The starting design is a 76-residue helical minibinder set against a response regulator from Sphaerotilaceae, whose sequence here may cover only one domain. All structures and effects on binding come from computational prediction, not laboratory testing.

Target sequence: MTAPRSLPRVLLFEPHFVMRRTIVSVARDLDVADVQDVSTIDRARALLAGGAYEGVVLDMDDASRTIDLLGEIRLGRFGSRSDAPVVVMAAELRRGEEEQLEALAVTQVLRKPFKIGELLKLVGGGRPSIAQVTR

Starting design: SRRLERLLRLFALLLLSEDNDEELIKKVEKELEEEEEELEEEDEDNEEDKKIIKEIKQYLEQYKEAYGFEDEEEEQ

Here is the predicted structure of the unmutated complex.
Amino acid sequence: MTAPRSLPRVLLFEPHFVMRRTIVSVARDLDVADVQDVSTIDRARALLAGGAYEGVVLDMDDASRTIDLLGEIRLGRFGSRSDAPVVVMAAELRRGEEEQLEALAVTQVLRKPFKIGELLKLVGGGRPSIAQVTR
Amino acid sequence: SRRLERLLRLFALLLLSEDNDEELIKKVEKELEEEEEELEEEDEDNEEDKKIIKEIKQYLEQYKEAYGFEDEEEEQ
């Protein structure tokens, strides 16, 4: 029996319990990611400071804080790769916010509501082997 | 708790489905309505459950608006 490994570690910041629980449960049930979840941006920053993640999912709960954290990731201030996939979840984007996220090389903005499969393709599908995820 | 767990599973199925399943939306709406009625009848403190219900309702409304389900029946 081969021990399972290679599930990407994914940090999830989502303040809303239902969506946070749902993402974690689906990722676990499908065996596509090892999700570490938090409900505040301060806790997300603490986890990034303490460990490395292969993907990051951030809610635009407070746009300026989320954009700042993405910037810190891209500047290489944490143990995670500065080019790690970062997906941002947003119900609405205000004028200028989409441009800011693009300037920071956000992997994708998912407008709420979105399908969890789309999210997991972006952070759970291991680079570069998409075929292993879709089998 | 029984009904709430069923509701959370149905919501997860809705969000995981690749298709916009109107029947599944209706099942989620039915379970929401029944859970709200149950929570209003309870004497116990159930504010956490009420918050969960509000959260699901908010996502479901956004979902219906984005995918156009709420206006199709008016065109008749």
């Amino acid at each position: 029996m081969t021990a399972p490994r290679s599930l990407p570690r994914v940090l999830l910041f989502e303040p809303h319990f239902v969506m946070r629980r749902t993402i974690v449960s689906v990722a676990r049930d499908l065996d596509v990611a090892d999700v570490q979840d938090v409900s505040t941006i301060d806790r997300a920053r603490a986890l990034l400071a303490g460990g490395a993640y292969e993907g990051v999912v951030l809610d635009m709960d407070d746009a300026s804080r989320t954009i700042d954290l993405l910037g810190e990731i891209r500047l290489g201030r944490f143990g995670s790769r500065s080019d790690a996939p970062v997906v941002v979840m947003a119900a609405e984007l205000r004028r200028g916010e989409e441009e800011q996220l693009e300037a920071l090389a956000v992997t994708q903005v998912l407008r709420k509501p979105f399908k969890i499969g789309e999210l997991l393709k972006l952070v759970g599908g291991g680079r570069p082997s998409i075929a292993q995820v879709t089998r | 708790s029984r009904r709430l767990e069923r509701l959370l599973r149905l919501f997860a199925l809705l969000l995981l489905s690749e298709d916009n399943d109107e029947e599944l939306i209706k099942k989620v709406e039915k379970e929401l309505e029944e859970e709200e009625e149950e929570l209003e009848e309870e004497d116990e403190d159930n504010e956490e459950d009420k918050k969960i219900i509000k959260e699901i309702k908010q996502y479901l409304e956004q979902y219906k608006e984005a995918y156009g389900f709420e206006d199709e029946e008016e065109e008749q």

The binder's first and third helices supply most of the contacts. From the first, L8 and F11 lie against target V18, and L15 rests on target M19 and I116, sharing a backbone hydrogen bond with the latter. From the third, I52, E55 and I56 gather around target V18, while Q62, Y63 and A66 cover target P113. Each design below is made from, and compared with, the best so far, called the working design.

## Design 1

Q: Binder D19 only grazes target K115, while Y59 touches target M19 and K112, hydrogen-bonding to the lysine. Is D19E/Y59F predicted to improve binding, or is it a liability?

A: Neither; it is about neutral, and the working design stays. E19 finds no lasting partner, and F59 lies against target M19 and P113. The tyrosine hydroxyl seems dispensable, perhaps because the ring finds other nonpolar contact.

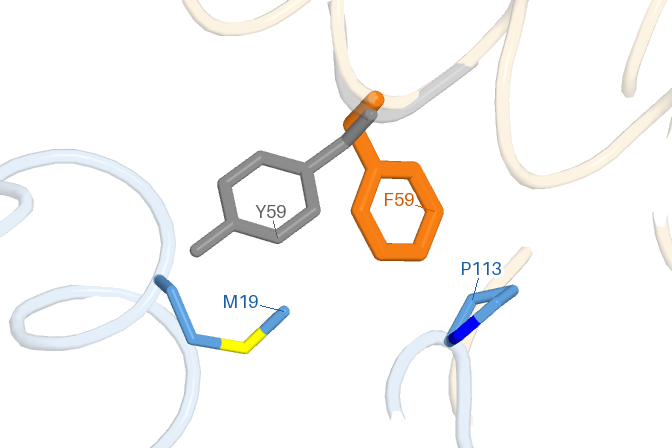
Y59F near target M19 and P113, with the old binder overlaid on the new pose, the old side chain gray, the new one orange and target residues blue. In every panel, a dashed line is a polar contact in that particular model; the text goes by what most predictions agree on, which may be fewer bonds.

## Design 2

Q: Binder I52 touches target F17 and V18, and E55 hydrogen-bonds to their backbone. Y59 meets target M19 and K112, and Y67 brushes P113. Would I52V/E55W/Y59L/Y67W be a step backward?

A: Yes, predicted binding worsens greatly, and the design is dropped. It has no reliable placement on the target. Tryptophan cannot accept hydrogen bonds as glutamate does, a plausible cause, though any of the replacements could contribute.

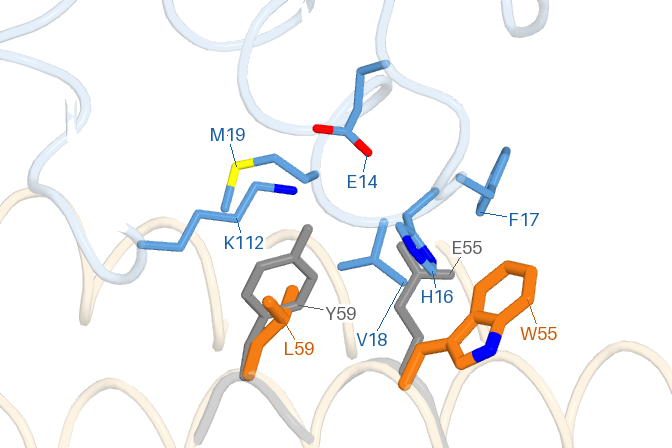
E55W and Y59L overlaid on the earlier pose, near target H16, F17, V18, M19 and K112.

## Design 3

Q: Binder E5 forms a salt bridge with target R21, and F11 rests on target V18. Briefly: E5R/F11L and binding?

A: The pair is predicted to impair it and is not kept. The binder's position becomes uncertain. R5 may repel target R21, and the smaller leucine may cover V18 less well.

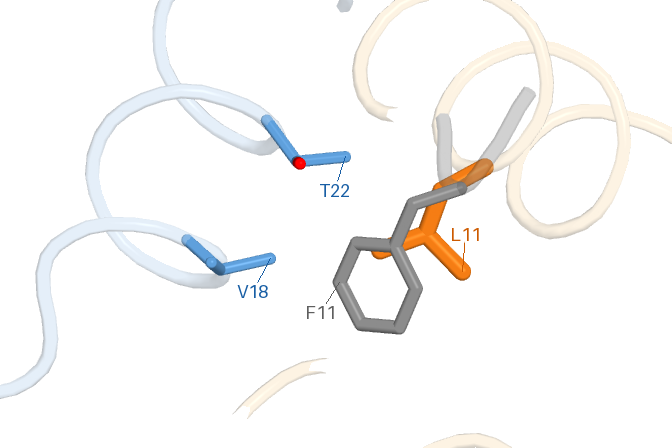
F11L beside target V18 and T22.

## Design 4

Q: Binder E5 pairs with target R21, and L16 touches target V26. Does the E5W/L16V variant retain less predicted affinity than the working design?

A: No, it retains about the same, and the working design stays. W5 only skims target R21, V16 still reaches V26, and binder D21 gains a salt bridge with target K115. Either the E5 bridge matters little or the new one offsets its loss.

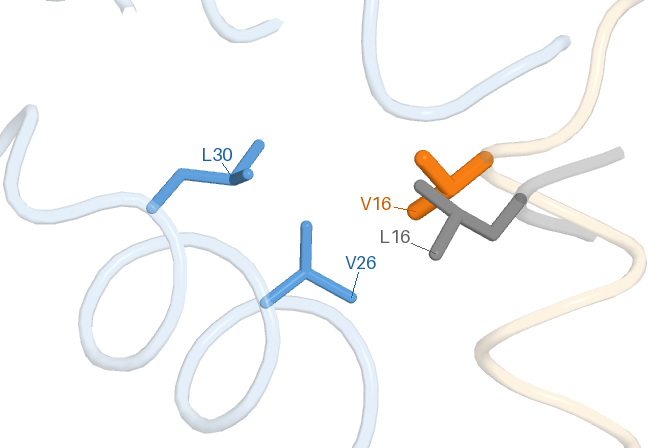
L16V beside target V26 and L30.

## Design 5

Q: Binder Y59 contacts target M19 and K112, and A66 sits against target P113. If we introduced Y59F/A66R, should we expect the binder to improve?

A: Yes, improvement is expected, and this becomes the working design. F59 lies on target M19 and P113. R66 keeps the P113 contact and hydrogen-bonds to the target backbone at R111 and P113, while binder D21 bridges to target K115. Since Y59F was part of a neutral pair earlier, arginine is the likelier contributor: it can reach backbone carbonyls that alanine cannot.

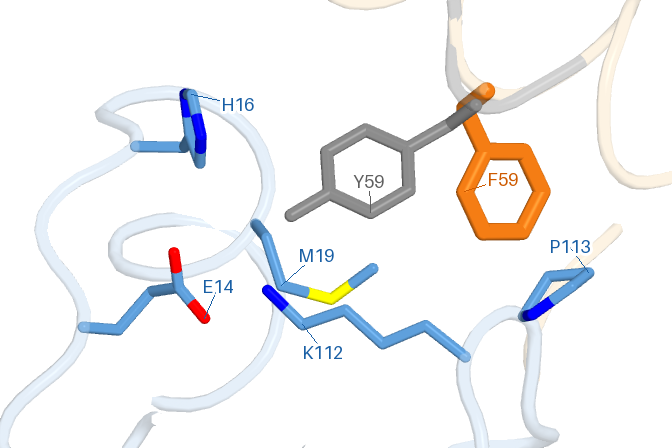
Y59F near target H16, M19, K112 and P113.

## Design 6

Q: Binder D21, in the second helix, pairs with target K115. E55 touches target H16 and hydrogen-bonds to the V18 backbone. Is it true that D21G/E55D would leave binding unaffected?

A: No, predicted binding drops sharply, and the pair is discarded. No dependable pose emerges. Glycine removes the charge facing target K115 and may loosen the helix, while aspartate may be too short to reach the target backbone.

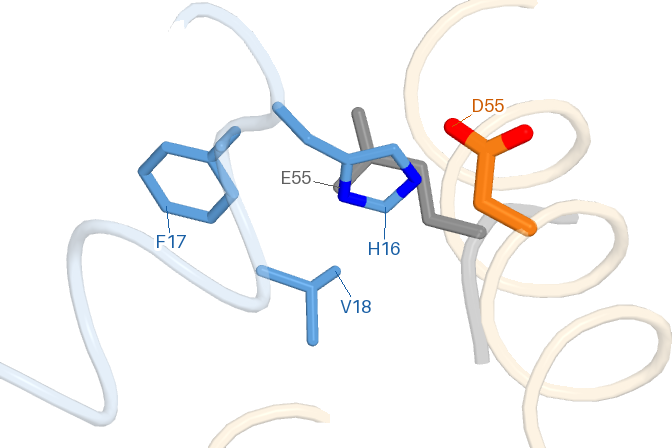
E55D beside target H16, F17 and V18.

## Design 7

Q: Binder D21 forms its salt bridge with target K115, and Y67 lightly touches target P113. Does D21I/Y67W improve binding, or is it a liability?

A: It is a predicted liability and is left behind. W67 spreads over target P113, F114 and K115, but I21 hardly meets K115, and binder F59 shifts from target P113 toward H16 and V18. The extra aromatic contact apparently cannot repay the lost charge pair or the rearrangement.

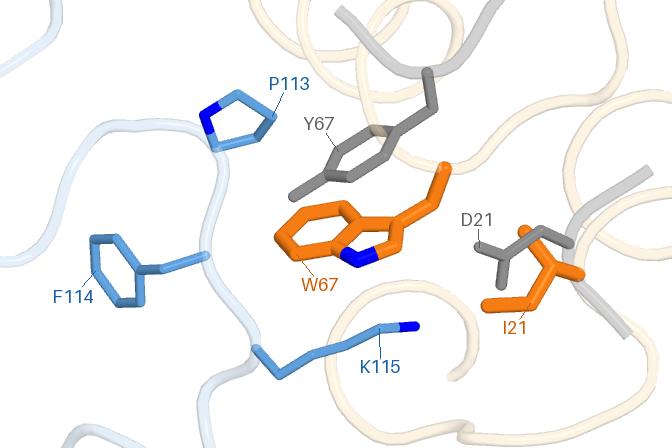
Y67W and D21I near target P113, F114 and K115.

## Design 8

Q: Binder A12 skims target T22 and V26, and the L14 backbone hydrogen-bonds to target K115. I56 touches target V18, and F59 covers M19 and P113. Would A12Y/L14K/I56T/F59W be a step backward?

A: Yes, a large one in the prediction, so the working design stays. The variant cannot be placed with confidence. Larger rings may crowd the interface, lysine may repel target K115, and threonine offers V18 less nonpolar surface, but these effects cannot be separated.

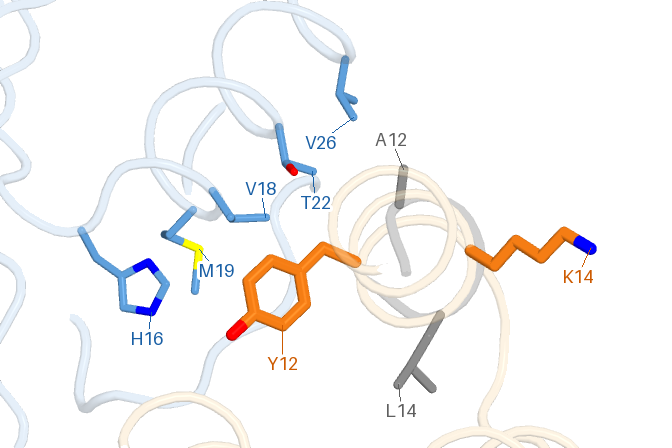
A12Y and L14K with target V18, M19, T22 and V26.

## Design 9

Q: Binder L14 and S17 hydrogen-bond through their backbones to target K115. L16 now only brushes target V26 and L30, and K54 has no regular target contact. Briefly: L14F/L16A/S17N/K54G and binding?

A: The set is predicted to improve it and becomes the working design. Both backbone bonds survive, F14 also leans on target K115, A16 settles against V26, and G54 stays out of contact. Binder R66 gains a hydrogen bond to the target K112 backbone, while Y63 loses its own to K115. A ring along the lysine and a closer fit at V26 may help, though no replacement can be credited alone.

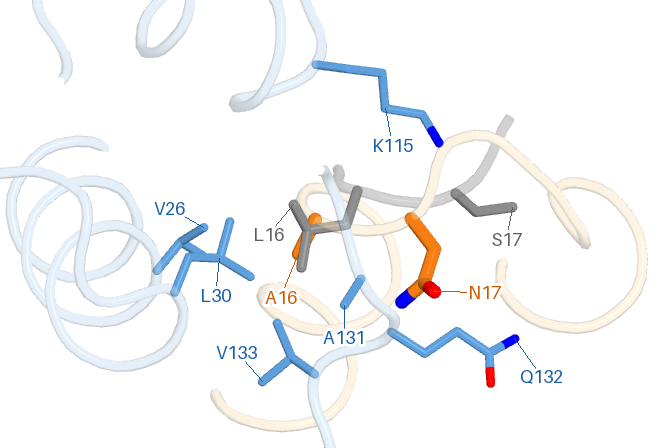
L16A and S17N near target V26, L30 and K115.

## Design 10

Q: Binder L13 has no stable target contact, I52 touches target F17 and V18, and Y63 covers P113 and K115. R66 hydrogen-bonds to the target backbone at K112 and P113, close to the like-charged R111. If we introduced L13V/I52L/Y63D/R66W, should we expect improvement?

A: No, expect a steep decline; the design is rejected. Its pose is unresolved. Losing both the tyrosine ring and arginine's hydrogen bonding probably undermines the hold around target P113.

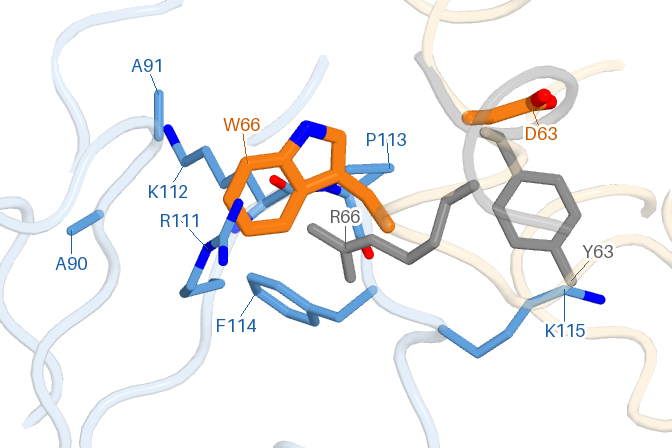
R66W and Y63D overlaid on the earlier pose, near target R111, K112, P113 and K115.

## Design 11

Q: Binder A12 grazes target T22, S25 and V26. F14, N17 and Y63 surround target K115, with Y63 also on P113. Is it true that A12H/F14E/N17T/Y63D would leave binding unaffected?

A: No, computed binding falls heavily, and nothing is carried forward. There is no trustworthy pose. Acids might seem suited to a lysine, but here they displace rings that probably shelter its hydrocarbon stem. Histidine may also crowd the target helix.

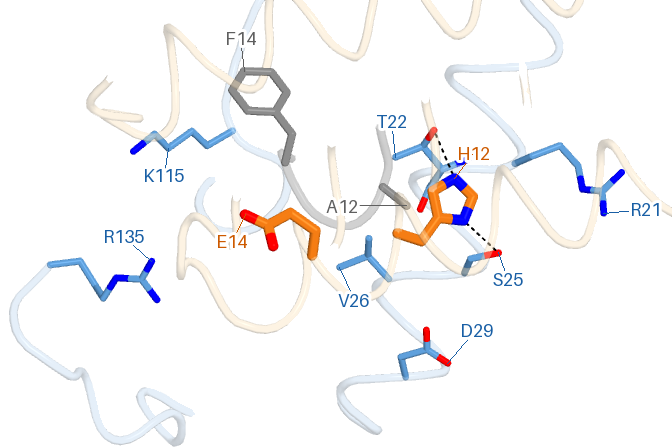
A12H and F14E near target T22, S25, V26 and K115.

## Design 12

Q: Binder E5 pairs with target R21, F14 and N17 hold target K115, and F59 covers M19 and P113. Is E5R/F14D/N17S/F59E an improvement or a liability?

A: It is a severe predicted liability and is set aside. The binder finds no convincing position. Burying glutamate against methionine and proline is probably costly, and losing the F14 ring and reversing the charge at position 5 may add to the damage.

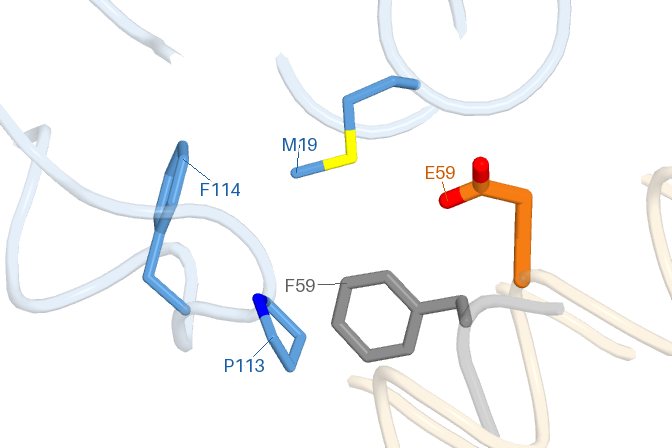
F59E overlaid on the earlier pose, near target M19, P113 and F114.

## Design 13

Q: Binder I52 lies against target F17 and V18, and Y63 against target P113 and K115. Would I52L/Y63F be a step backward?

A: Yes, modelled binding worsens, so both original residues stay. L52 and F63 touch the same partners as before, so the contacts do not explain the decline. Side-chain branching or the missing hydroxyl may matter.

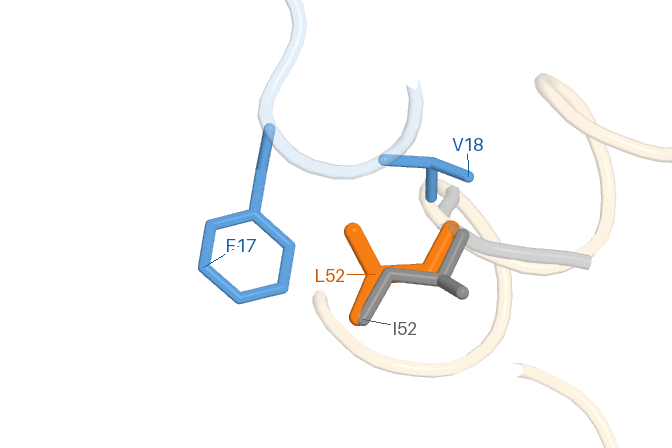
I52L beside target F17 and V18.

## Design 14

Q: Binder N20, in a loop, has no persistent target contact, and F59 spans target M19 and P113. Briefly: N20H/F59H and binding?

A: The pair is predicted to impair it badly and is dropped. H20 just brushes target K115, and H59 keeps M19 but loses P113. Binder E18 gains a salt bridge with target K121, without rescuing the design. The smaller, more polar ring probably suits this nonpolar patch poorly.

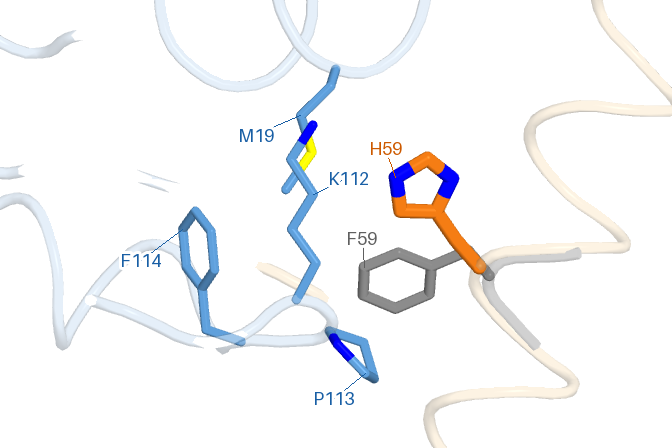
F59H near target M19, K112, P113 and F114.

## Design 15

Q: Binder Y63 covers target P113 and K115, and R66 hydrogen-bonds to the target backbone at K112 and P113. Does Y63K/R66I retain less affinity than the working design?

A: Yes, it is predicted to retain far less and is not adopted. Its placement is too uncertain to read contacts from. Isoleucine's side chain cannot hydrogen-bond, and lysine replaces a ring with a positive charge that may repel target K115.

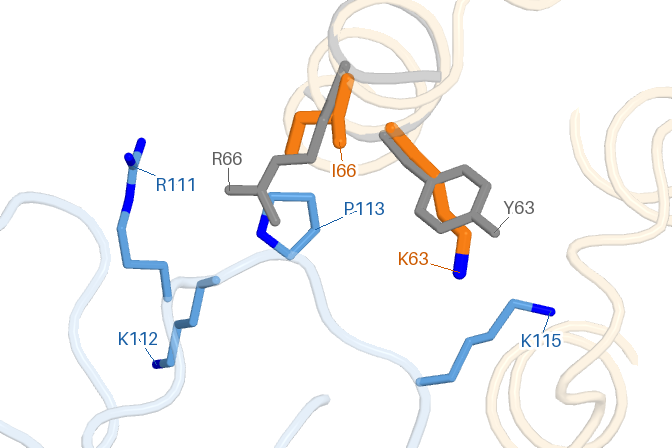
R66I and Y63K overlaid on the earlier pose, near target R111, K112, P113 and K115.

## Design 16

Q: Binder F14 rests on target K115 and hydrogen-bonds to it through the backbone, while D21 supplies a salt bridge. If we introduced F14T/D21N, should we expect improvement?

A: No, expect a large decline; the working design stays. Neither new residue keeps a lasting target contact. Binder N17 also releases target K115, E55 leaves H16, and R66 loses its bond to the K112 backbone. Binder E18 and Y67 now meet target K115, but apparently cannot replace the ring and charge that held it.

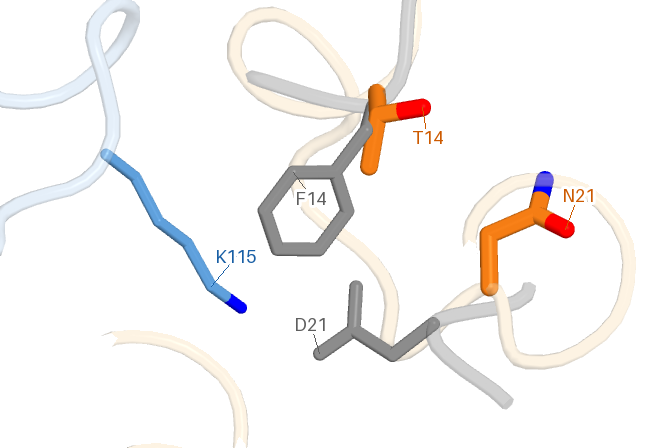
F14T and D21N around target K115.

## Design 17

Q: Binder R9 has no consistent target contact, and Q62 touches target P113. Is it true that R9D/Q62R would leave binding unaffected?

A: No, predicted binding rises, and this becomes the working design. D9 forms a salt bridge with target R21, and R62 keeps the P113 contact. Turning a positive charge negative near a target arginine is a plausible reason, though R62 may share the credit.

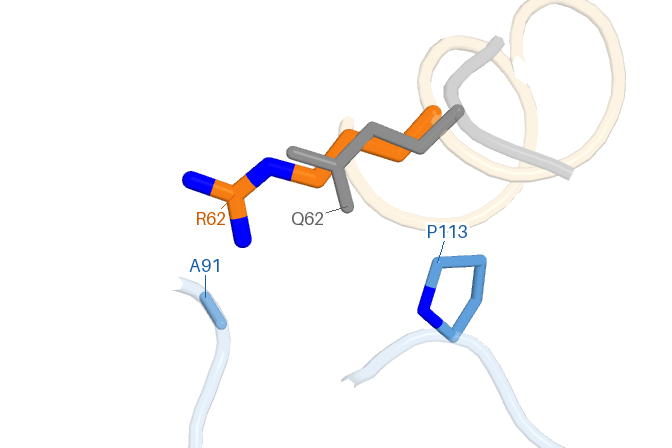
Q62R beside target A91 and P113.

## Design 18

Q: Binder D19 and F69 both sit in loops without stable target contacts. Does D19E/F69V improve binding, or is it a liability?

A: Neither; the prediction is about level, and the working design stays. E19 and V69 also remain out of contact. Binder E5 loses its salt bridge with target R21 at no apparent cost, perhaps because D9 still serves that arginine.

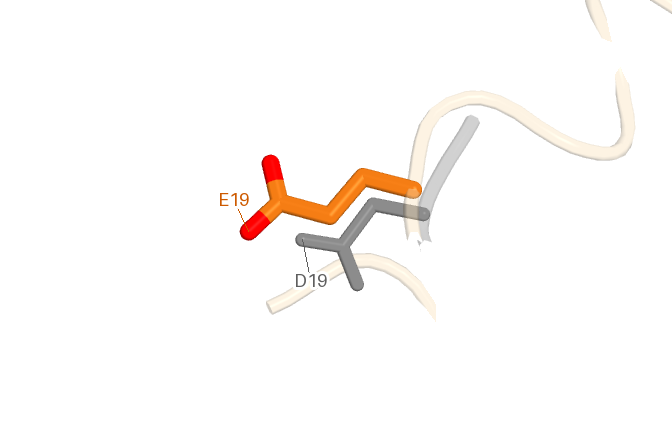
D19E, with no target residue close enough to be drawn.

## What this target wants

The best overall is design 17, which carries R9D/L14F/L16A/S17N/K54G/Y59F/Q62R/A66R. It is predicted to bind far better than the start, with a confidently modelled interface.

Final design: SRRLERLLDLFALFLANEDNDEELIKKVEKELEEEEEELEEEDEDNEEDKKIIGEIKQFLERYKERYGFEDEEEEQ

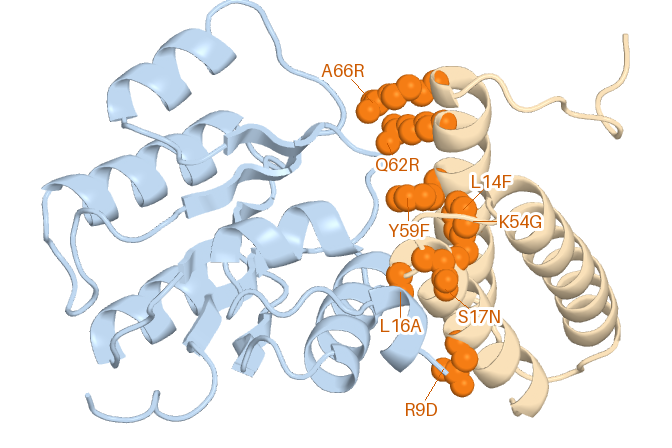
The final complex, with the target pale blue, the binder pale orange and side chains that differ from the start as orange spheres.

The predictions favor nonpolar cover for target F17, V18 and M19, supplied by binder L8, F11, L15, I52, I56 and F59. Binder E55 adds hydrogen bonds to the target backbone at F17 and V18, and L15 pairs backbone to backbone with target I116. A small residue at binder position 16 suffices against target V26.

Around target P113, they favor phenylalanine or tyrosine at binder position 59, tyrosine at 63, and arginine at 66 to reach the backbone from R111 to P113. Target K115 appears best held by a ring at binder position 14, backbone hydrogen bonds from 14 and 17, and aspartate at 21. Target R21 suits a nearby acid, with D9 part of an improved pair and the E5 bridge seemingly expendable.

The predictions argue against putting charged or small polar side chains in place of the rings at binder positions 14, 59 and 63, removing the charge at 21, shortening or replacing E55, and giving up R66. Because replacements always came in groups, each of these preferences remains an inference.